Antibody variants against a phage-related baseplate assembly protein

The target is a bacterial phage-related baseplate assembly protein, or possibly one domain of it. The site is mostly helical, mixing alanines and larger hydrophobic residues with charged ones, and includes a short stretch of strand.

Target sequence: MHTGKPLDGIDHLRQSVQNILSTPLGSRIMRRDYGSRLPHLLDAPITRALTMDLYAATAQALAAHEPRITLRQVTARATASGTVTLVLTAHYLPEGKTVTLDGIQVR

Starting antibody Fv: VH: EVQLVESGAEVKKPGSSVKVSCKASGYSFRYYPTHWVRQAPGQGLEWMGGIFPFLDTTYYAQKFQGRVTITADESTSTAYMELSSLRSEDTAVYYCARLSFESTTSLGVWGQGTTVTVSS VL: QSALTQPASVSGSLGQSVTISCTGTSSDIGRYYRVSWYQQHPGKAPNLMIYESNRASGVSNRFSGSKSGNTASLTISGLQAEDEADYYCSSGPVNGKNVFGGGTKLTVL

This is the structural model for those sequences.
Amino acid sequence: MHTGKPLDGIDHLRQSVQNILSTPLGSRIMRRDYGSRLPHLLDAPITRALTMDLYAATAQALAAHEPRITLRQVTARATASGTVTLVLTAHYLPEGKTVTLDGIQVR
Amino acid sequence: EVQLVESGAEVKKPGSSVKVSCKASGYSFRYYPTHWVRQAPGQGLEWMGGIFPFLDTTYYAQKFQGRVTITADESTSTAYMELSSLRSEDTAVYYCARLSFESTTSLGVWGQGTTVTVSS
Amino acid sequence: QSALTQPASVSGSLGQSVTISCTGTSSDIGRYYRVSWYQQHPGKAPNLMIYESNRASGVSNRFSGSKSGNTASLTISGLQAEDEADYYCSSGPVNGKNVFGGGTKLTVL
């Protein structure tokens, strides 16, 4: 449980994106379609071949579960121990502007 | 409701070109690669290439490099495959297919197929 | 990328089990196991049955996929007449590319 303060705008968007990408598909009993394939892809070593799968999985999960954005770009940096850090560029529909969400970590 | 609908059958002469369309509906076309697979009469499935609009990336099987052009129009959610310098061996059913949501390596949605007949 | 090798045909009797093999290299199958299986009846588009070891939505639990080393296998138990079809494995992909095996015709006796 967090501080109880409501998240607004971009802060709520960031948390939603973090939750979607870090939740394995099928892991929520009441919402088995919620989440992404990213946790499963990160069970394997990060290679150039895997990077395209990471980008596809990211884009597909956000298109399915985060209607406030239209994803424009994703880049990934592998870190030690099977964690990837994503930088997302998206059009944020409620404000009609481009936003960058950096530091999105998925393990 | 996720659907791929292909253009109608074509009869073509050797040396000409054919362009098959594949209209997508029920999903975010930009974020799913669309693939083209053909099947000659009595033969197996043969992957030709695909396009991933989100990454502005097109990829081709080596056998078809130089003869096939795959494009997409995001405003109409339509992919196209154009095959040039047609020969009788190009007579086949041409399928478009989309990757599954559950796996980025499987083709979960298929068009109905477009028969292209190349004859003199 | 290497071609995937399938037997040209297999057969089995009603109610029995068959296994269709799909052999590739470690980069095709062994290392990452990204194999899918498709069923195709005459005159129809292919239908996704198995992706890796998972059944596609609506696919009977009589169908299962597995691998050992560089060989993926589709096993069909409790054979029924409608299982008679062509079956293709595919391995994909590096950068979205796919490759298909040559196909296996299953005959139900």
């Amino acid at each position: 449980m967090h501080t109880g303060k409501p998240l607004d705008g971009i802060d709520h968007l960031r948390q939603s994106v973090q939750n979607i990408l870090s939740t394995p598909l099928g892991s929520r009993i009441m919402r088995r379609d919620y989440g992404s394939r990213l946790p499963h892809l990160l069970d394997a070593p990060i290679t150039r071949a895997l990077t395209m799968d990471l980008y596809a999985a990211t884009a597909q999960a956000l298109a399915a579960h985060e209607p406030r954005i239209t994803l424009r770009q994703v880049t990934a940096r592998a870190t030690a121990s099977g964690t990837v850090t994503l930088v997302l560029t998206a059009h944020y529909l409620p404000e009609g502007k481009t936003v960058t969400l950096d530091g999105i970590q998925v393990r | 409701e996720v659907q791929l609908v292909e253009s109608g059958a074509e009869v073509k002469k050797p040396g000409s070109s054919v362009k098959v369309s594949c209209k997508a509906s029920g999903y975010s076309f930009r974020y799913y690669p669309t693939h083209w697979v053909r099947q000659a009469p009595g033969q197996g499935l043969e992957w030709m290439g695909g396009i991933f609009p989100f990454l502005d990336t097109t990829y081709y099987a080596q056998k078809f490099q130089g003869r096939v052009t795959i494009t997409a129009d995001e405003s109409t959610s339509t992919a196209y495959m154009e095959l040039s310098s047609l020969r009788s061996e190009d007579t086949a059913v041409y399928y478009c297919a989309r990757l599954s949501f559950e796996s980025t390596t499987s083709l979960g949605v298929w068009g109905q197929g477009t028969t292209v007949t190349v004859s003199s | 990328q290497s071609a995937l090798t399938q037997p040209a045909s297999v057969s089995g009797s009603l109610g029995q089990s068959v296994t269709i093999s799909c052999t590739g290299t470690s980069s095709d199958i062994g290392r990452y196991y990204r194999v899918s299986w498709y069923q195709q009846h005459p005159g129809k588009a292919p239908n996704l049955m198995i992706y890796e070891s998972n059944r596609a939505s609506g696919v009977s639990n009589r169908f299962s996929g597995s691998k050992s080393g560089n060989t993926a296998s589709l096993t069909i138990s409790g054979l029924q007449a409608e299982d008679e079809a062509d079956y293709y494995c595919s391995s994909g992909p590096v950068n979205g590319k796919n490759v298909f095996g040559g196909g296996t015709k299953l005959t139900v006796l």

Every structure and binding outcome here is predicted by computation, and none is measured. Antibody residues are labelled heavy or light and numbered sequentially along each chain; all others belong to the target. Each design is built on, and compared with, the best so far, called the incumbent.

Design 1. Heavy Y31F with light R34Q is strongly disfavored by the calculation. In the incumbent, heavy Y31 in CDR-H1 lies against target A59, A63 and L71 and hydrogen-bonds to the L71 backbone, while light R34 in CDR-L1 forms a salt bridge with D53. The mutations remove a hydroxyl and a charge. Either could matter, but the variant cannot be placed reliably on the target.

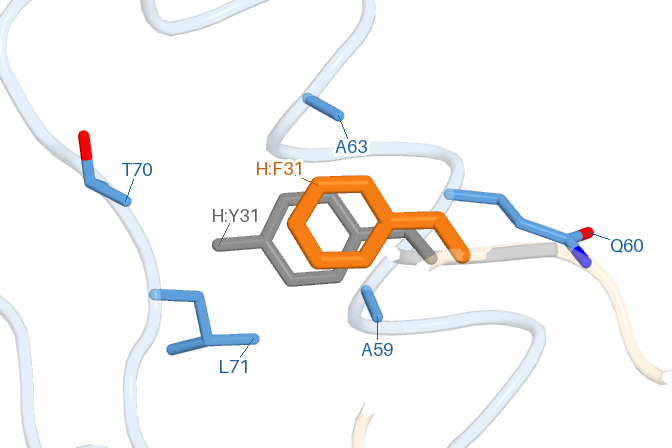
Heavy Y31F beside target A59, Q60, A63, T70 and L71, with the old side chain gray, the new one orange and target residues blue. Dashes in these pictures mark polar contacts in a single prediction; only those that persist from model to model count as bonds in the text.

Design 2. Heavy Y32L reduces predicted binding. This CDR-H1 tyrosine rests against target Q60, and a flat ring may cover glutamine better than branched leucine does. Where the leucine ends up is uncertain.

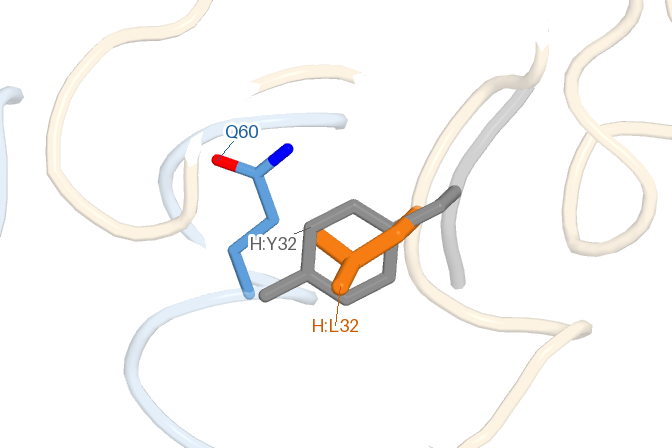
Heavy Y32L beside target Q60.

Design 3. With heavy Y31E, the modelled interface deteriorates. No dependable pose emerges, but glutamate is probably a poor substitute for a ring lying on target A59, A63 and L71, whose nonpolar side chains offer nothing to balance a charge.

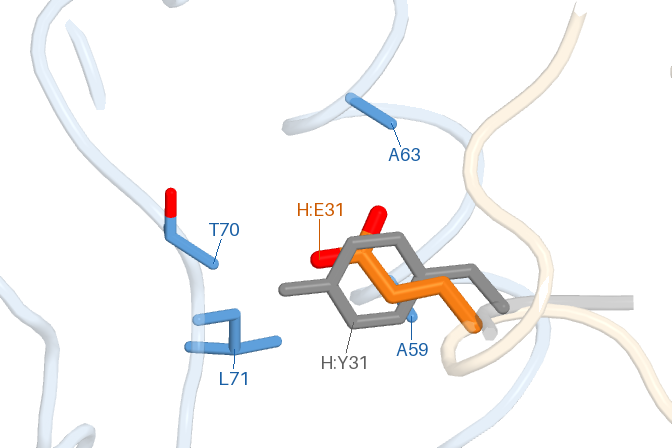
Heavy Y31E with target A59, A63, T70 and L71.

Design 4. The calculation disfavors heavy S28M with heavy Y32N, both in CDR-H1. The serine only grazes target A63, whereas the tyrosine leans on Q60. Losing that ring is a plausible cause, as in design 2, though without a trustworthy complex the methionine cannot be ruled out.

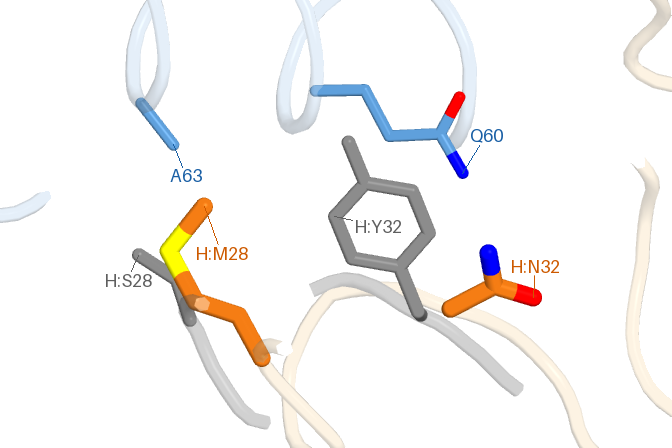
Heavy Y32N and heavy S28M with target Q60 and A63.

Design 5. Heavy Y31F with heavy T104A sharply reduces predicted binding. Each mutation deletes a hydroxyl: the tyrosine's bonds to the target L71 backbone, and the threonine's, in CDR-H3, to D53. Those polar links may help position the antibody, whose placement now becomes unclear.

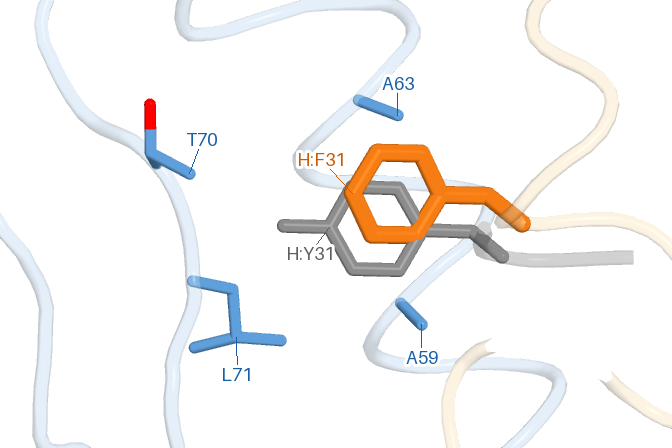
Heavy Y31F near target A59, A63, T70 and L71.

Design 6. Pairing heavy Y31F with heavy S103T is disfavored by the calculation. The CDR-H3 serine only brushes target R37, and the new contacts are unresolved. Every design containing heavy Y31F has lost ground, which suggests the hydroxyl matters, although that mutation is never tested alone.

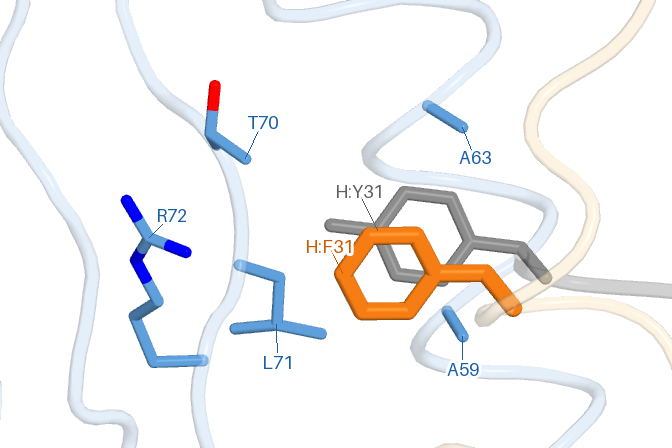
Heavy Y31F with target A59, A63, T70, L71 and R72.

Design 7. Under heavy Y31D and heavy F52Y, the modelled interface deteriorates badly. Aspartate puts a short, charged group in place of the ring on target A59, A63 and L71. Tyrosine adds a hydroxyl to the CDR-H2 ring that meets A56. Both could be too polar for these surfaces, but no reliable structure separates their effects.

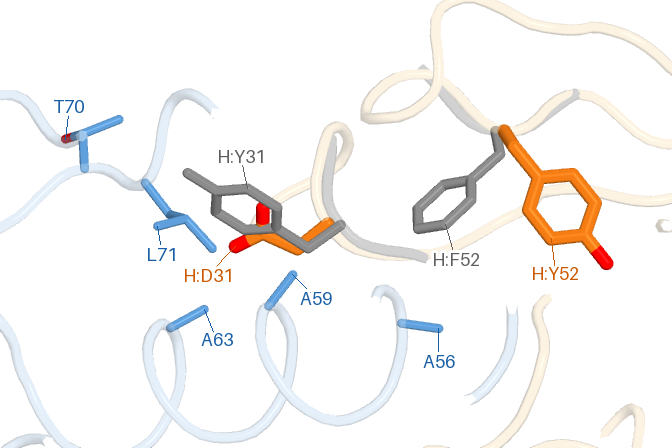
Heavy Y31D and heavy F52Y, overlaid on the earlier pose, with target A56, A59, A63, T70 and L71.

Design 8. Predicted binding is reduced by heavy Y32R with heavy S103R. The first gives up the ring on target Q60, and the second introduces positive charge near R37. Lost packing or repulsion could be responsible, though neither arginine can be located with confidence.

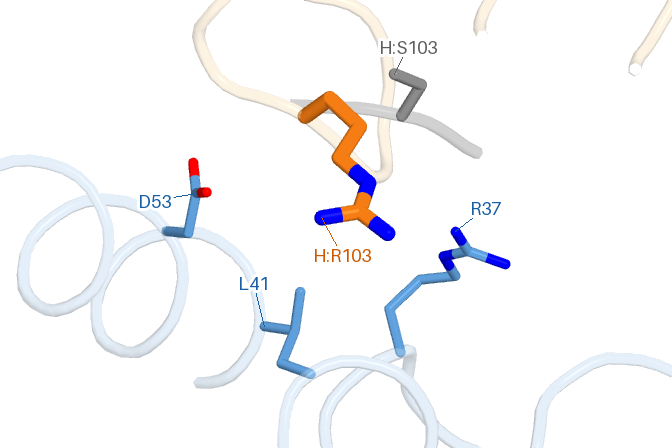
Heavy S103R with target R37, L41 and D53.

Design 9. Heavy F52D alone is strongly disfavored by the calculation. Phenylalanine covers target A56, and burying aspartate against a methyl group would strip away its water without compensation. That likely explains why the model finds no convincing pose.

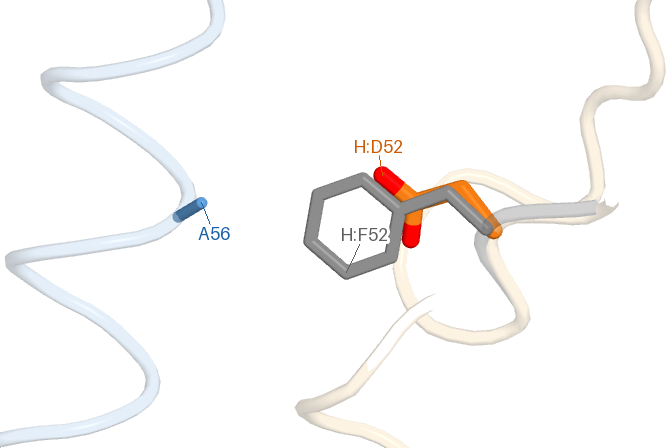
Heavy F52D, overlaid on the earlier pose, beside target A56.

Design 10. Heavy Y31L with light Y32R reduces predicted binding. Leucine stays hydrophobic, but its side chain cannot hydrogen-bond to target L71, and arginine replaces a CDR-L1 ring resting on A44. With the complex poorly defined, either may be at fault. The starting antibody remains the incumbent.

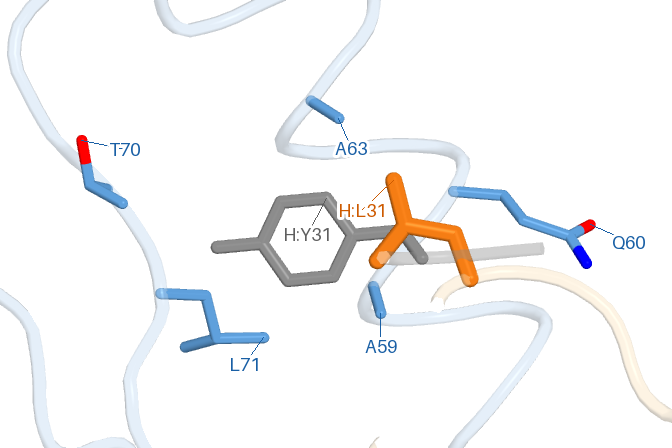
Heavy Y31L with target A59, Q60, A63, T70 and L71.

Design 11. Heavy Y59Q with heavy F101Y improves predicted binding, and both are carried forward. In CDR-H2, heavy Q59 meets target M52, where the tyrosine had no lasting contact. In CDR-H3, heavy Y101 keeps L25, leaves Q60 and A64, and makes a backbone hydrogen bond to R37 as heavy E102 loses its own. Light Y32 also reaches P45, and light R34 bonds to the H40 backbone. The gain may reflect this wider resettling and cannot be assigned to either mutation.

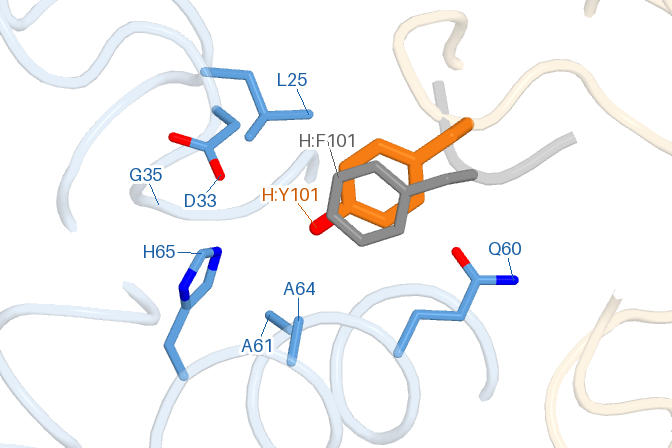
Heavy F101Y with target L25, D33, G35, Q60, A61, A64 and H65.

Design 12. The modelled interface deteriorates with heavy Y31N. The backbone hydrogen bond to target Q60 survives, but the packing against A59 and A63 disappears. Asparagine seems too small and polar to cover those alanines.

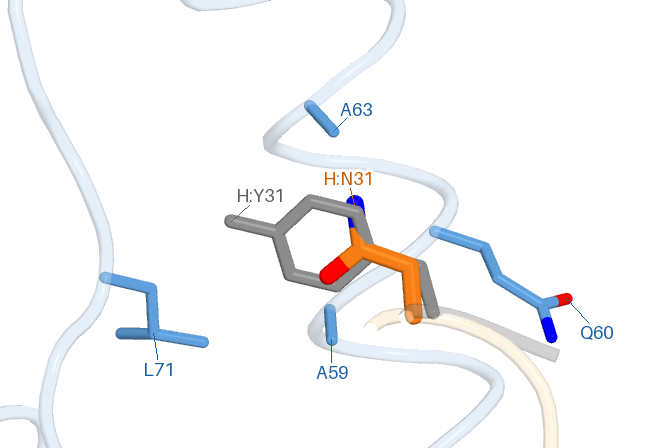
Heavy Y31N with target A59, Q60, A63 and L71.

Design 13. Light V94K with light N98R, both in CDR-L3, is favored by the calculation and becomes the incumbent. Light R98 forms a salt bridge with target D53, where asparagine had no stable partner. Light K94 loses valine's glancing contact with D53. Elsewhere, heavy T57 gains packing on M52 and heavy T104 a hydrogen bond to H40. The charge pairing is an attractive explanation, though the mutations are not tested separately.

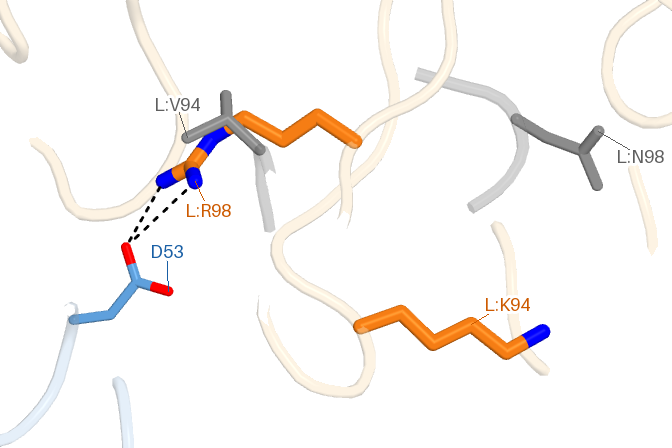
Light V94K and light N98R near target D53, with the old binder overlaid on the new pose.

Design 14. With heavy F52L, the modelled interface improves, and the mutation is kept. Leucine touches target M52, Y55 and A56, just as phenylalanine does in the incumbent. The differences lie elsewhere: heavy R30 and heavy Y31 now hydrogen-bond to the L71 backbone, and heavy Y31 packs against L71 again. Heavy Y101 loses its bond to R37, and heavy T104 its bond to H40. A smaller hydrophobic side chain may let CDR-H1 settle against the strand.

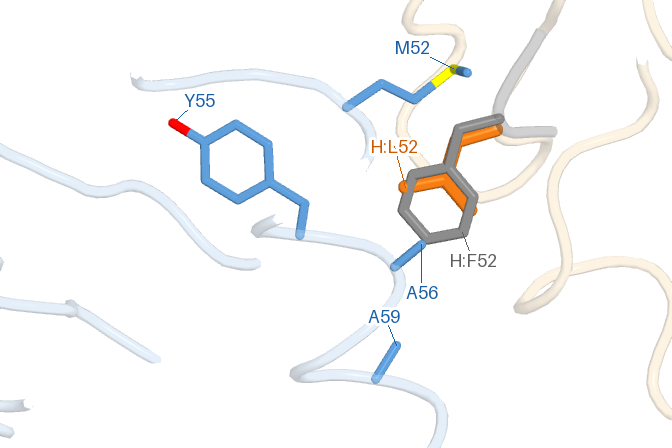
Heavy F52L with target M52, Y55, A56 and A59.

Design 15. Heavy I51F with heavy L52Y greatly reduces predicted binding. The isoleucine only skims target M52, while the leucine fits against M52, Y55 and A56. Adjacent aromatic rings may crowd this helix or distort CDR-H2, but the prediction is too uncertain to show how.

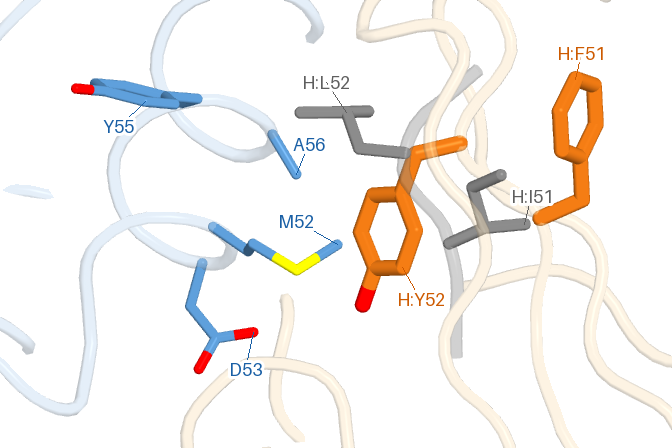
Heavy L52Y and heavy I51F with target M52, D53, Y55 and A56.

Design 16. Heavy Q59L with heavy T104D leaves predicted binding essentially unchanged. Leucine keeps target M52 but drops T51. Aspartate keeps R37, trades A57 for L41 and hydrogen-bonds to H40. Heavy Y101 regains its backbone bond to R37, while heavy Y31 loses packing on L71 and light R34 its salt bridge to D43. Gains and losses appear to cancel, and the incumbent stays.

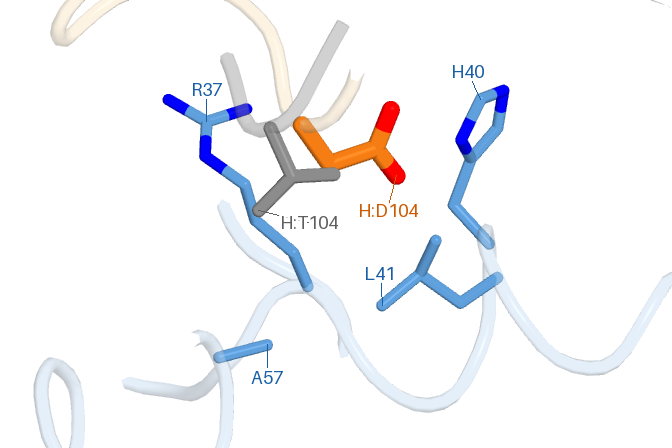
Heavy T104D with target R37, H40, L41 and A57.

Design 17. The calculation strongly disfavors heavy L52F with light P93F. Heavy F52 still touches target M52, Y55 and A56, but light F93 in CDR-L3 loses proline's contact with D53. Although heavy T104 gains L41, the links to L71 acquired in design 14 vanish. This fits a preference for leucine at heavy 52, and removing a loop-stiffening proline may add to the cost.

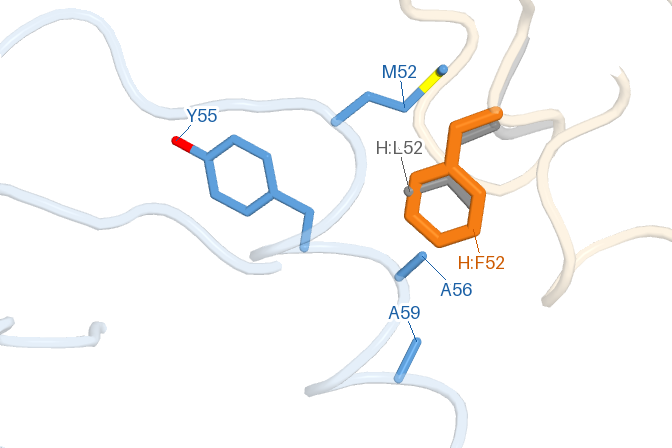
Heavy L52F with target M52, Y55, A56 and A59.

Design 18. Predicted binding is about the same with heavy S103Y, which is not kept. Serine hardly reaches target R37, and tyrosine finds no consistent partner, so its bulk apparently goes unused. A backbone hydrogen bond to R37 passes from heavy E102 to heavy T104.

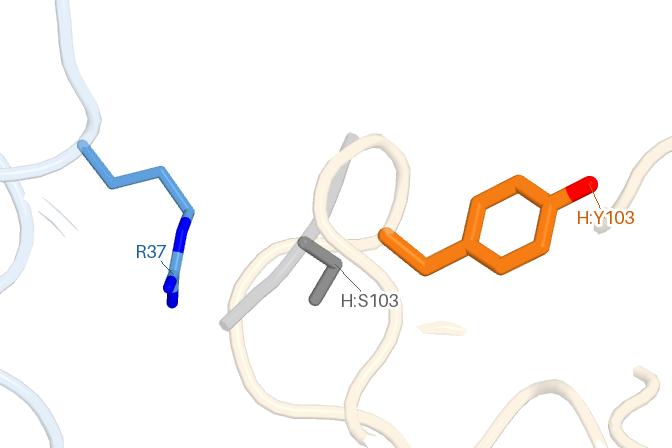
Heavy S103Y beside target R37.

The best overall is design 14, whose predicted binding is greatly improved over the start. It carries heavy F52L, heavy Y59Q, heavy F101Y, light V94K and light N98R.

Final sequence: VH: EVQLVESGAEVKKPGSSVKVSCKASGYSFRYYPTHWVRQAPGQGLEWMGGILPFLDTTQYAQKFQGRVTITADESTSTAYMELSSLRSEDTAVYYCARLSYESTTSLGVWGQGTTVTVSS VL: QSALTQPASVSGSLGQSVTISCTGTSSDIGRYYRVSWYQQHPGKAPNLMIYESNRASGVSNRFSGSKSGNTASLTISGLQAEDEADYYCSSGPKNGKRVFGGGTKLTVL

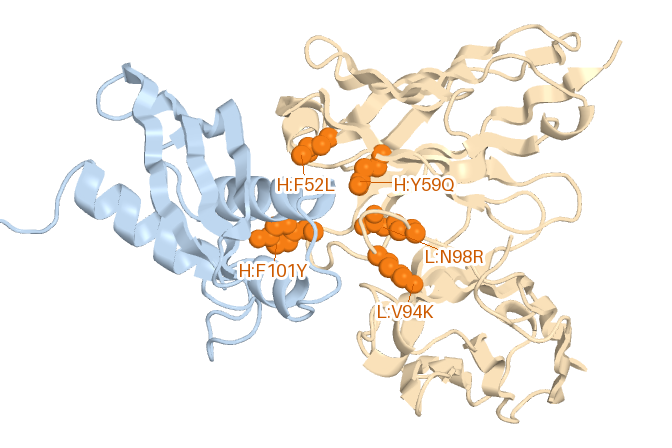
The final complex, with the target pale blue, the binder pale orange and side chains that differ from the start as orange spheres.

Against this target, the predictions favor hydrophobic cover along the helix from M52 to A63. Tyrosine suits heavy 31, where it spans A59 and A63 and bonds to the L71 backbone, and heavy 32, against Q60. At heavy 52, leucine is preferred to phenylalanine over M52, Y55 and A56. Heavy F54 and heavy L55 extend the packing onto the strand, though neither is varied.

Around that core, the favored model pairs charges, light R98 with target D53 and light R34 with D43. It also places light Y32 on A44 and I46, and heavy Q59 on T51 and M52. These positions are changed only in pairs, so their individual worth is less certain.

The predictions argue against acidic or small polar residues at heavy 31, giving up the ring at heavy 32, and aspartate or probably tyrosine at heavy 52. Extra bulk that finds no partner, as at heavy 103, brings no predicted benefit.